# Tuning a minibinder against a fibronectin type III domain-containing protein

The target, from Sporolactobacillus shoreicorticis, possibly one domain of the full protein: MAIIDTVLTHIDDRMSENDHLYGHLSIRNDELQRLKDFLGSFSVPGKATVTVTAGDGVLHATAVLPEDDGGNPITAVKFFIKKASDGNWPTEPATTQTPTDLTYDFTGLTNGTEYSTAVVVVNEVGDSGMSDSAHGTPTAPAG

The starting binder, a 72-residue minibinder: SNYRLKALRTFVQLQAIVMKKTLNPKLKRQVDKIAKKGVKKLRAQPVFDDDALDIAVEALVKMHAVYEEGQQ

Predicted structure:
Amino acid sequence: MAIIDTVLTHIDDRMSENDHLYGHLSIRNDELQRLKDFLGSFSVPGKATVTVTAGDGVLHATAVLPEDDGGNPITAVKFFIKKASDGNWPTEPATTQTPTDLTYDFTGLTNGTEYSTAVVVVNEVGDSGMSDSAHGTPTAPAG
Amino acid sequence: SNYRLKALRTFVQLQAIVMKKTLNPKLKRQVDKIAKKGVKKLRAQPVFDDDALDIAVEALVKMHAVYEEGQQ
């Protein structure tokens, strides 16, 4: 559980108490509501999605931005890749691109090896959760 | 067992949001002053209970009020 949720819950509890007390406290509830709206409007983006198509030594990735940008414009898209057999994602993305550039070719890959890909989107607050994985196995051309 | 440390990290994160969004340098200094005072008060709390949460929320309300001055 994110501890910011603890602060937001505490604000809700105090507003509920103030509603029971008297109208003089309605000004305090207005301040608390504006703070709550302000803090709640600044979050990391929701998860993006990624799809891949396989080519010869390459995976062609396409990201789709989330509908929920966290109340702040998305400023970057990070593309990650690992071998499907690896347990951990690398700490660094293969590339970081602007949100208008939603495709990336992972090149230099081994044909016949399965890879996992994922994306993270970024706004001024920080990084989204990693997308669901998209898997692909690069394949040599027929013949 | 480290709820207090988690709560202090959350307060630092929330104050950082207000600091980042407060662009006017004079107002940014005011926000920073309120945040530092809030951290000092929170560090003085032996546990992170409802009283500590009240201190954190009050500091955030004050910082947000300064941010709102910059939005005029």

The site was largely helical. One target stretch supplied I3, I4, T6, V7, H10, I11 and R14, and another supplied E31, L32, R34, L35, F38 and L39. Loop residues M1, I27, F42, D69, G71, N72, P73 and E124, plus T75 on a strand, completed it.

Every structure and outcome here was computed, and no affinity was measured. The starting binder, which the model could not place reliably on the target, served as the first lead.

## Round 1: positions 53 and 67

The mutations were L to H at position 53 and Y to S at position 67, both in the binder's third helix, with no dependable contacts to start from. Adding them was predicted to weaken binding. The variant had no reliable pose either, so contacts could not explain the drop.

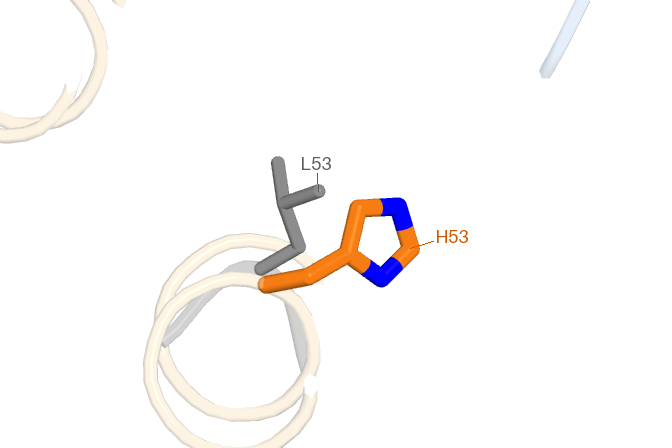
L to H at position 53, with no target residue near enough to draw; close-ups show the old side chain in gray, the new in orange and target residues in blue. Dashes in these pictures mark polar contacts in a single prediction; the description keeps to bonds found in a majority of the models.

## Round 2: positions 53 and 64

Next came L to I at position 53 and H to S at position 64, in the same unplaced helix. According to the model, the pair decreased binding. The pose remained uncertain, leaving the cause unknown and the starting binder in the lead.

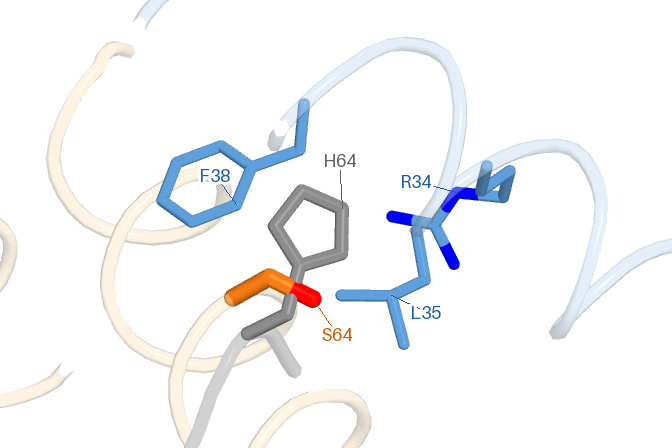
H to S at position 64, with target R34, L35 and F38.

## Round 3: position 14

The mutation was L to N at position 14, in the binder's first helix, where the leucine had no established partner. The variant showed greatly improved predicted binding and became the current lead.

The binder now docked convincingly, with its N14 hydrogen bonded to target E124. An amide can donate a hydrogen bond to a carboxylate and leucine cannot, which probably helped fix the helix in one place.

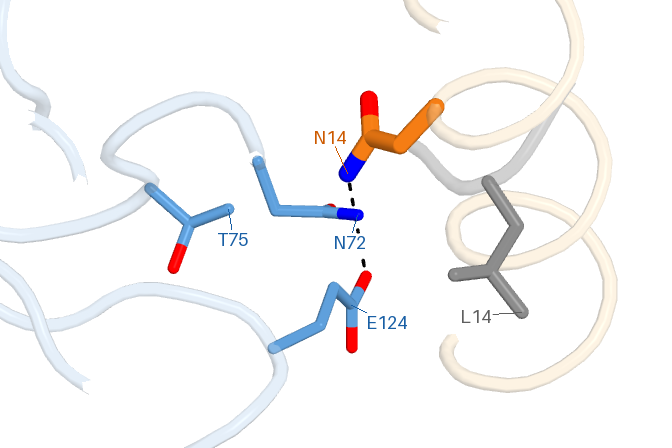
L to N at position 14, overlaid beside target N72, T75 and E124.

## Round 4: position 67

This round tried Y to W at position 67, where the tyrosine rested against target F38. Variant and lead were predicted to bind about equally, so the lead stayed. Tryptophan also met F38 and found no further partner, suggesting that either aromatic ring could do the job.

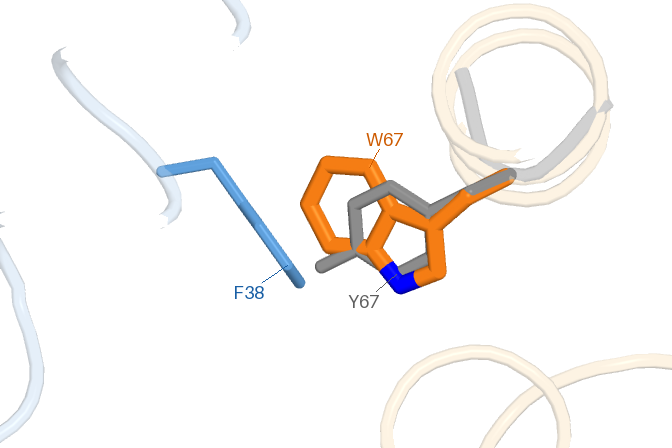
Y to W at position 67, with target F38.

## Round 5: position 18

The mutation was V to E at position 18, in the first helix. The valine nestled against target F42, N72 and P73. Adding glutamate was expected to make binding much weaker.

The model could no longer settle on a pose. The likely cost was pushing a longer, charged side chain against a phenyl ring and a proline, with acidic target D69 nearby.

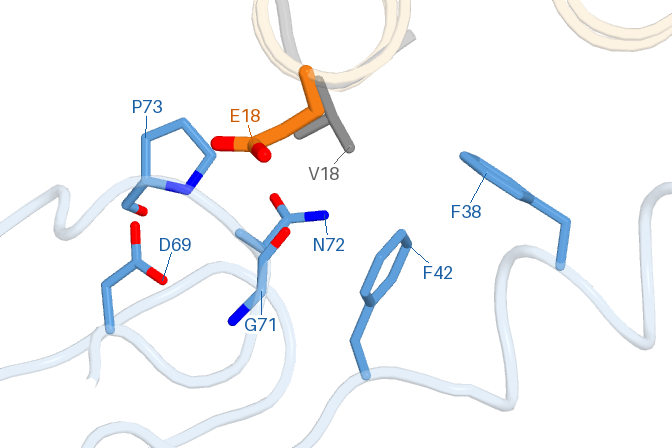
V to E at position 18, overlaid beside target F42, D69, N72 and P73.

## Round 6: positions 13, 61 and 64

The mutations were Q to E at position 13, V to T at position 61 and H to N at position 64. Binder Q13 had no consistent partner, V61 touched target E31 and L35, and H64 lay across target R34, L35 and F38. According to the model, the trio decreased binding.

Binder E13 stayed out of contact, T61 kept only E31, and N64 kept only L35. Salt bridges appeared from binder K21 to target D69 and from binder E58 to target R28, but apparently could not offset the thinner cover over the hydrophobic patch.

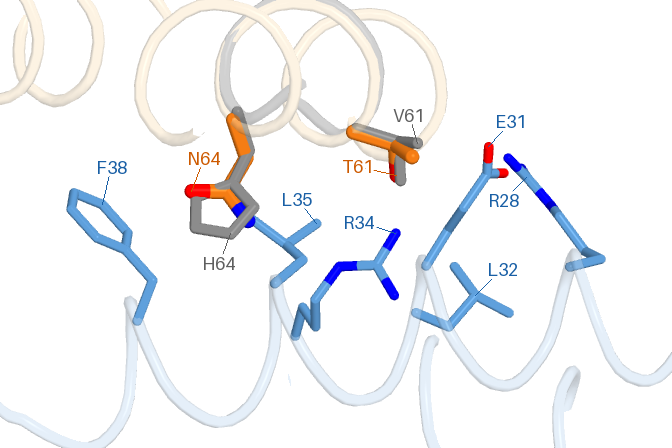
V to T at position 61 and H to N at position 64, with target E31, R34, L35 and F38.

## Round 7: positions 15, 19 and 64

This variant combined Q to F at position 15, M to I at position 19 and H to L at position 64. Binder Q15 touched target L39 and hydrogen bonded to N72, M19 met target F38, and H64 covered R34, L35 and F38. Predicted binding was reduced.

Binder I19 and L64 kept their predecessors' partners. F15 reached target L35, F38 and L39 but gave up the hydrogen bond. Despite gains elsewhere, binder F11 lost target L39 and binder E68 lost its packing against R34. The new ring may have crowded its neighbours, though no mutation was tested alone.

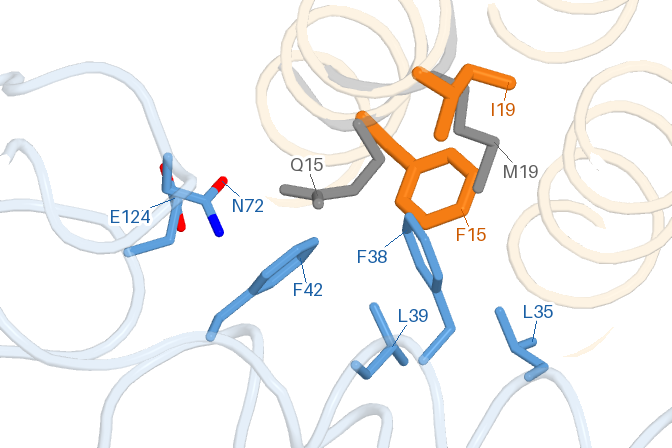
Q to F at position 15 and M to I at position 19, with target L35, F38, L39 and N72.

## Round 8: positions 15 and 53

The mutations were Q to M at position 15, home of the hydrogen bond to target N72, and L to I at position 53, where leucine touched target T6 and H10. Against the current lead, the variant was predicted to bind more weakly.

Binder M15 contacted target L39 and F42 without the hydrogen bond, I53 lost T6, and binder F11 again lost L39. Both hydrophobic replacements for Q15 had now shown that side effect, hinting that glutamine suited its neighbour as well as the target.

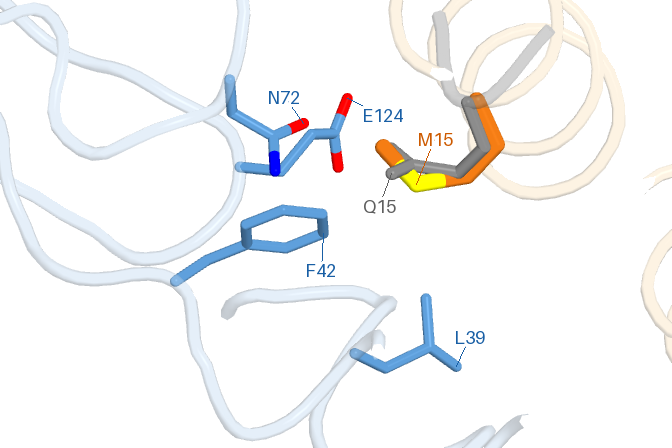
Q to M at position 15, with target L39, F42 and N72.

## Round 9: positions 10, 19 and 67

This round made T to S at position 10, M to Y at position 19 and Y to W at position 67. Binder T10 grazed target E124, while M19 and Y67 both touched target F38. Adding all three was expected to weaken binding sharply.

No reliable pose remained. Tryptophan had been harmless alone, so the tyrosine at 19, or two enlarged side chains competing around F38, may have been responsible.

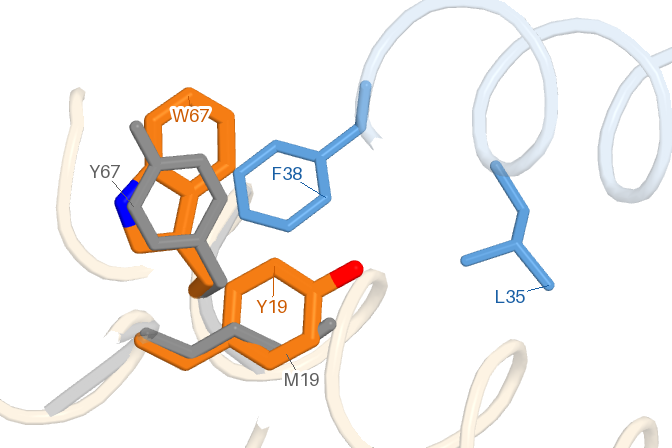
M to Y at position 19 and Y to W at position 67, overlaid beside target L35 and F38.

## Round 10: position 19

The mutation was M to F at position 19, again facing target F38. According to the model, it left binding essentially unaffected, and it was not kept.

Phenylalanine held the contact, and binder V18 also reached F38. A ring evidently fitted here, so the previous round's trouble more likely involved tyrosine's hydroxyl or the accompanying mutations.

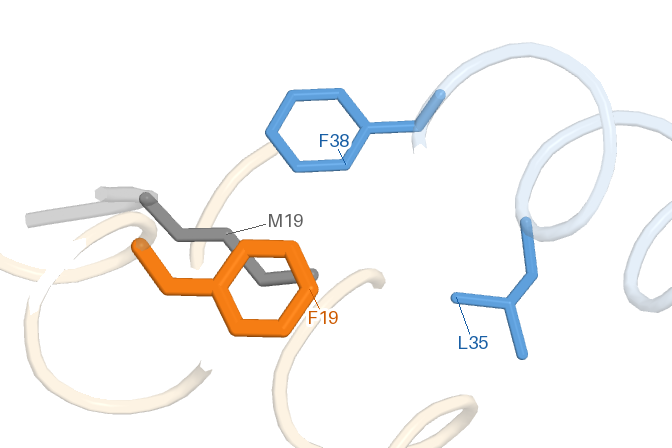
M to F at position 19, with target L35 and F38.

## Round 11: positions 10 and 21

The mutations were T to S at position 10 and K to R at position 21, both in the first helix. The threonine only brushed target E124, and the lysine only brushed D69. The variant showed improved predicted binding and became the current lead.

Binder S10 remained peripheral, but R21 formed a salt bridge with target D69 and a hydrogen bond to the backbone of G71. Arginine's broad guanidinium group can serve two partners at once, making it the likelier contributor, although the mutations were not separated.

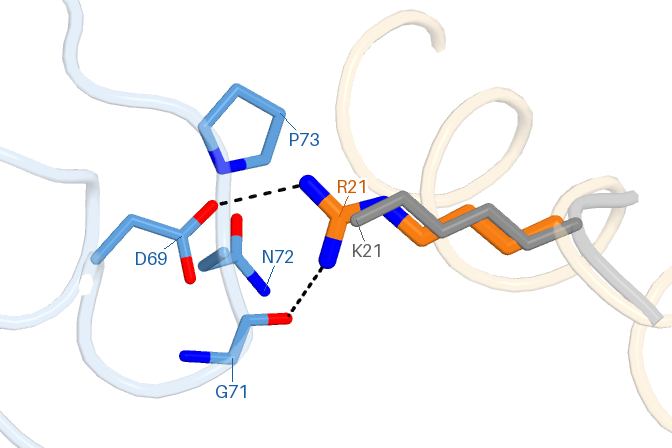
K to R at position 21, with target D69, G71, N72 and P73.

## Round 12: positions 8, 53 and 60

Three leucines changed: L to W at position 8, L to I at position 53 and L to R at position 60. They had touched target I3, T6 and H10, and L35, respectively. The variant was predicted to bind far more weakly than the lead.

It could not be docked reliably. Extra bulk beside target I3 and a charge against L35 were both plausible causes.

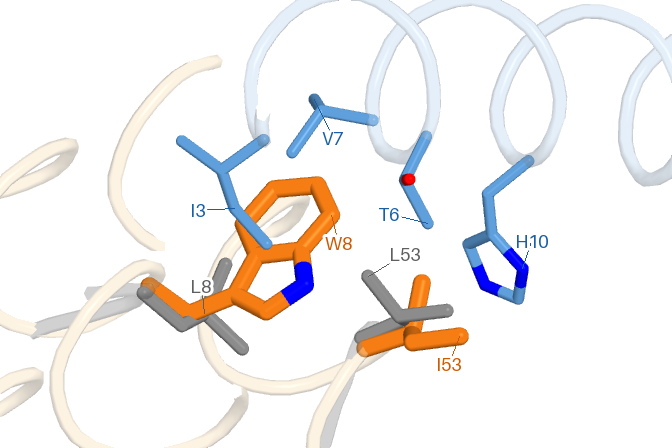
L to W at position 8 and L to I at position 53, overlaid beside target I3, T6, V7 and H10.

## Round 13: positions 3 and 7

The mutations were Y to E at position 3, which had no regular partner, and A to Q at position 7, which just reached target I3. Adding them was expected to make little difference, and the lead stayed.

Binder E3 remained free, Q7 settled against I3, and binder R4 gained hydrogen bonds to target T6 and the M1 backbone. Such contacts at the interface's edge may be worth little, since they compete with water.

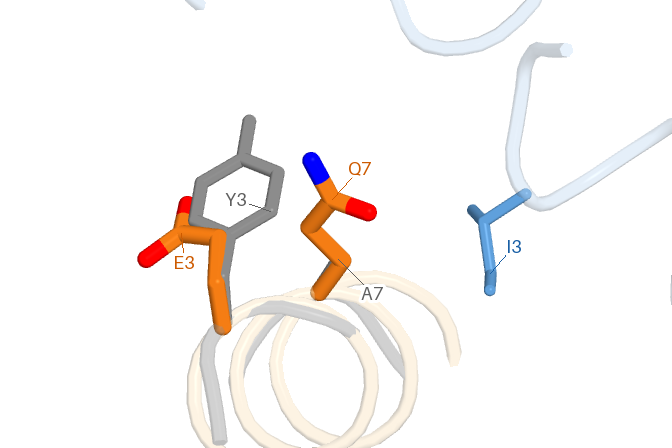
A to Q at position 7 and Y to E at position 3, with target I3.

## Round 14: positions 21, 60 and 68

This variant carried R to K at position 21, L to I at position 60 and E to D at position 68. Binder R21 held target D69 and G71, L60 touched L35, and E68 lay against R34 in a salt bridge. According to the model, binding decreased greatly.

The pose became uncertain. Each swap preserved charge or hydrophobicity but altered reach or shape, suggesting that geometry mattered in at least one of these places.

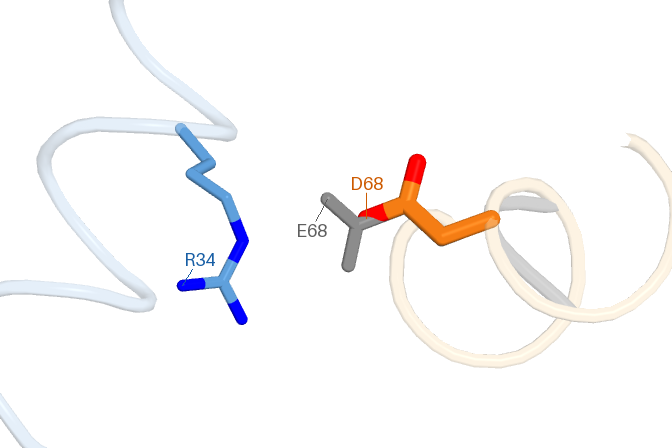
E to D at position 68, overlaid beside target R34.

## Round 15: position 53

The mutation was L to Y at position 53, where leucine sat against target T6 and H10. The variant showed greatly reduced predicted binding and had no dependable pose. A long, rigid ring with a polar tip probably fitted poorly where leucine had lain against the target helix.

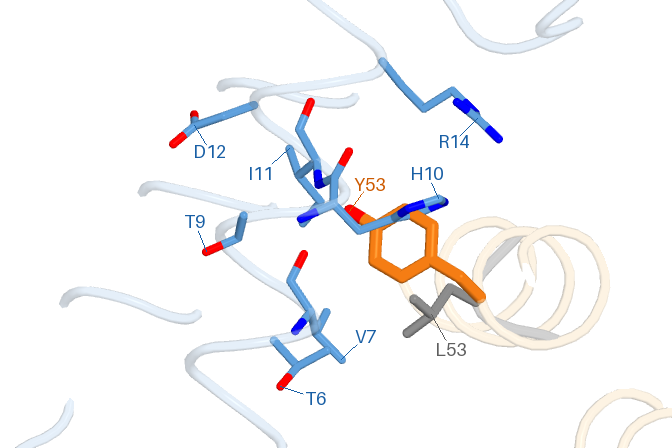
L to Y at position 53, overlaid beside target T6, V7, H10 and I11.

## Round 16: positions 21, 45 and 64

The mutations were R to K at position 21, Q to M at position 45 and H to N at position 64. Binder R21 gripped target D69 and G71, Q45 sat in a loop without a partner, and H64 spanned R34, L35 and F38. Against the lead, the variant was predicted to bind much more weakly.

The binder shifted, none of the new residues made lasting contact, and binder V61 lost target I27. Weakening anchors on both contacting helices at once probably let it slide.

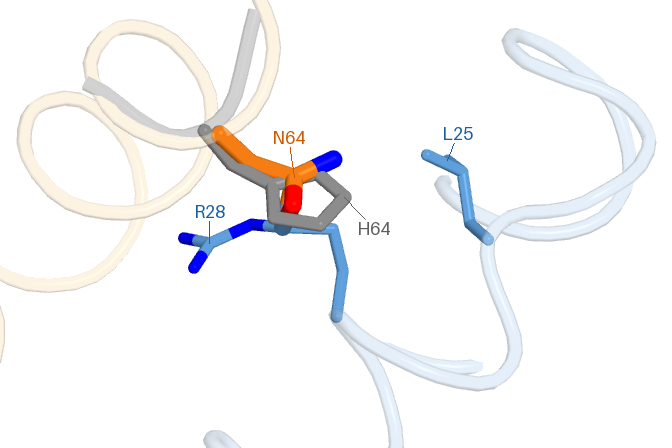
H to N at position 64, overlaid beside target L25 and R28.

## Round 17: positions 15, 53 and 54

This round tried Q to M at position 15, L to F at position 53 and D to K at position 54. Binder Q15 engaged target L39 and N72, and L53 touched T6 and H10. Binder D54 hydrogen bonded to H10 and formed a salt bridge with target R14. Adding the three was expected to weaken binding greatly.

Binder M15 traded N72 for F42, F53 added target V7, and K54 lay against target Y22, losing both polar links. Binder D50 took over the R14 bridge but left H10, while binder F48 lost T6 and R21 lost G71. Reversing a charge beside an arginine was a likely burden, though not an isolated one.

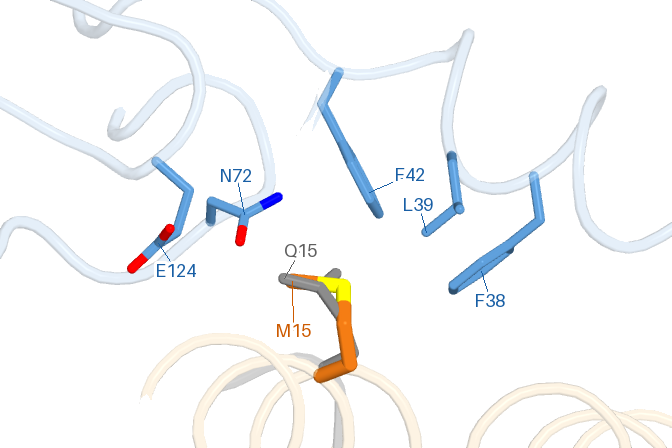
Q to M at position 15, with target F38, L39, F42 and N72.

## Round 18: positions 11 and 53

The mutations were F to M at position 11 and L to F at position 53. Binder F11 reached target I3, I4, V7, L39 and E124, and L53 met T6 and H10. According to the model, the pair decreased binding substantially.

Binder M11 kept the same partners and F53 added V7, so the contacts explained little. Methionine may have filled the hollow less well than a ring. Binder F48 also lost target T6, as in the other F53 variant, hinting at crowding.

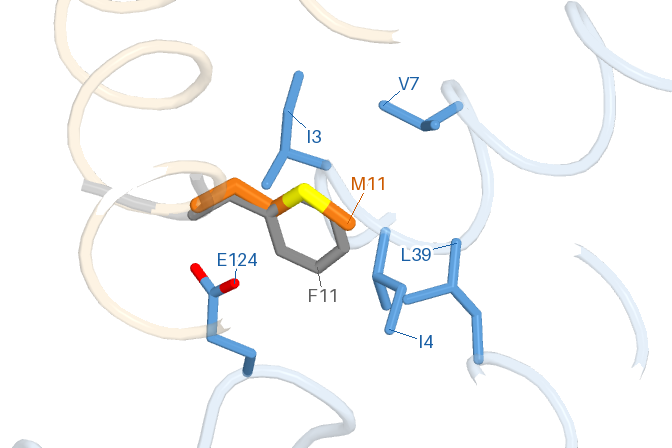
F to M at position 11, with target I3, I4, V7, L39 and E124.

## Round 19: positions 7, 18 and 45

The mutations were A to Q at position 7, V to A at position 18 and Q to M at position 45. Binder A7 skimmed target I3, V18 touched F42, N72 and P73, and Q45 had no partner. The variant showed improved predicted binding and became the current lead.

Binder Q7 rested on I3, A18 kept F42 and N72, and M45 stayed out of contact. Binder N14 picked up target P73, and R4 hydrogen bonded to T6. The smaller alanine may have let the helix sit closer, consistent with glutamate's poor showing there, but no mutation could be credited alone.

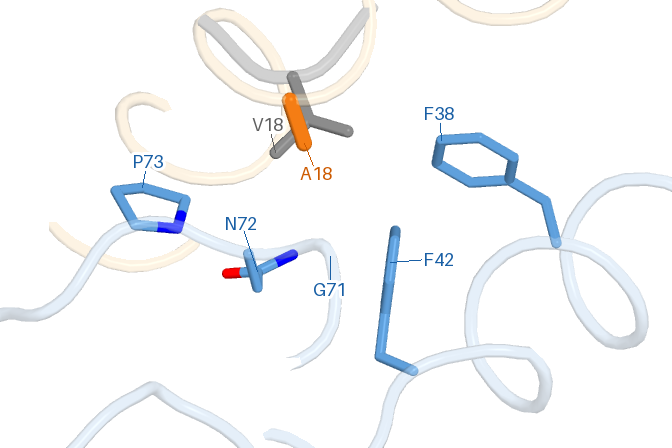
V to A at position 18, with target F38, F42, N72 and P73.

## What this target wants

The best design was the round 19 variant: SNYRLKQLRSFVQNQAIAMKRTLNPKLKRQVDKIAKKGVKKLRAMPVFDDDALDIAVEALVKMHAVYEEGQQ

It carried N14 from round 3, S10 and R21 from round 11, and Q7, A18 and M45 from round 19. Its modelled interface was well defined, and its predicted binding far exceeded that of the start.

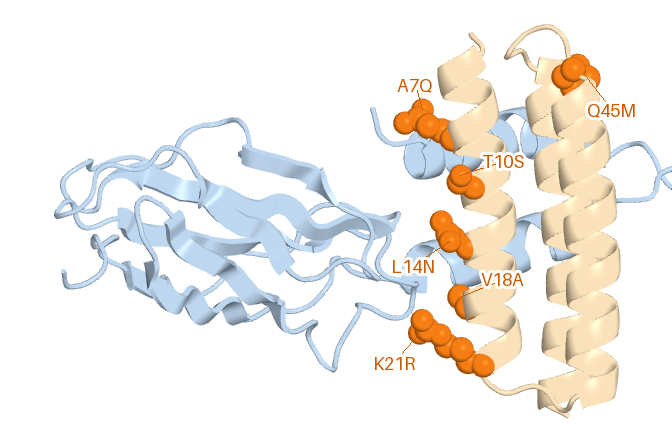
The final complex, with the target in pale blue, the binder in pale orange and side chains that differ from the start as orange spheres.

On the binder's first helix, the predictions favored asparagine at 14 to hydrogen bond with target E124, the clearest single gain, and a small nonpolar residue at 18 against target F42. Combined mutations also pointed to phenylalanine at 11 among the target's aliphatic side chains, glutamine at 15 for target N72, and arginine at 21 for target D69 and G71.

On the third helix, they favored leucine at 53 against target T6 and H10. Less directly, they supported L60, V61 and H64 covering the patch around target L35, with acidic D54 and E68 facing target R14 and R34. Beside target F38 there was some freedom: position 19 accepted methionine or phenylalanine, and position 67 tyrosine or tryptophan, when changed singly.

The predictions argued most clearly against glutamate at 18 and tyrosine at 53. They also counselled against trading hydrogen bonds for hydrophobic bulk, shortening charged anchors, or placing charged and small polar groups on the L35 patch.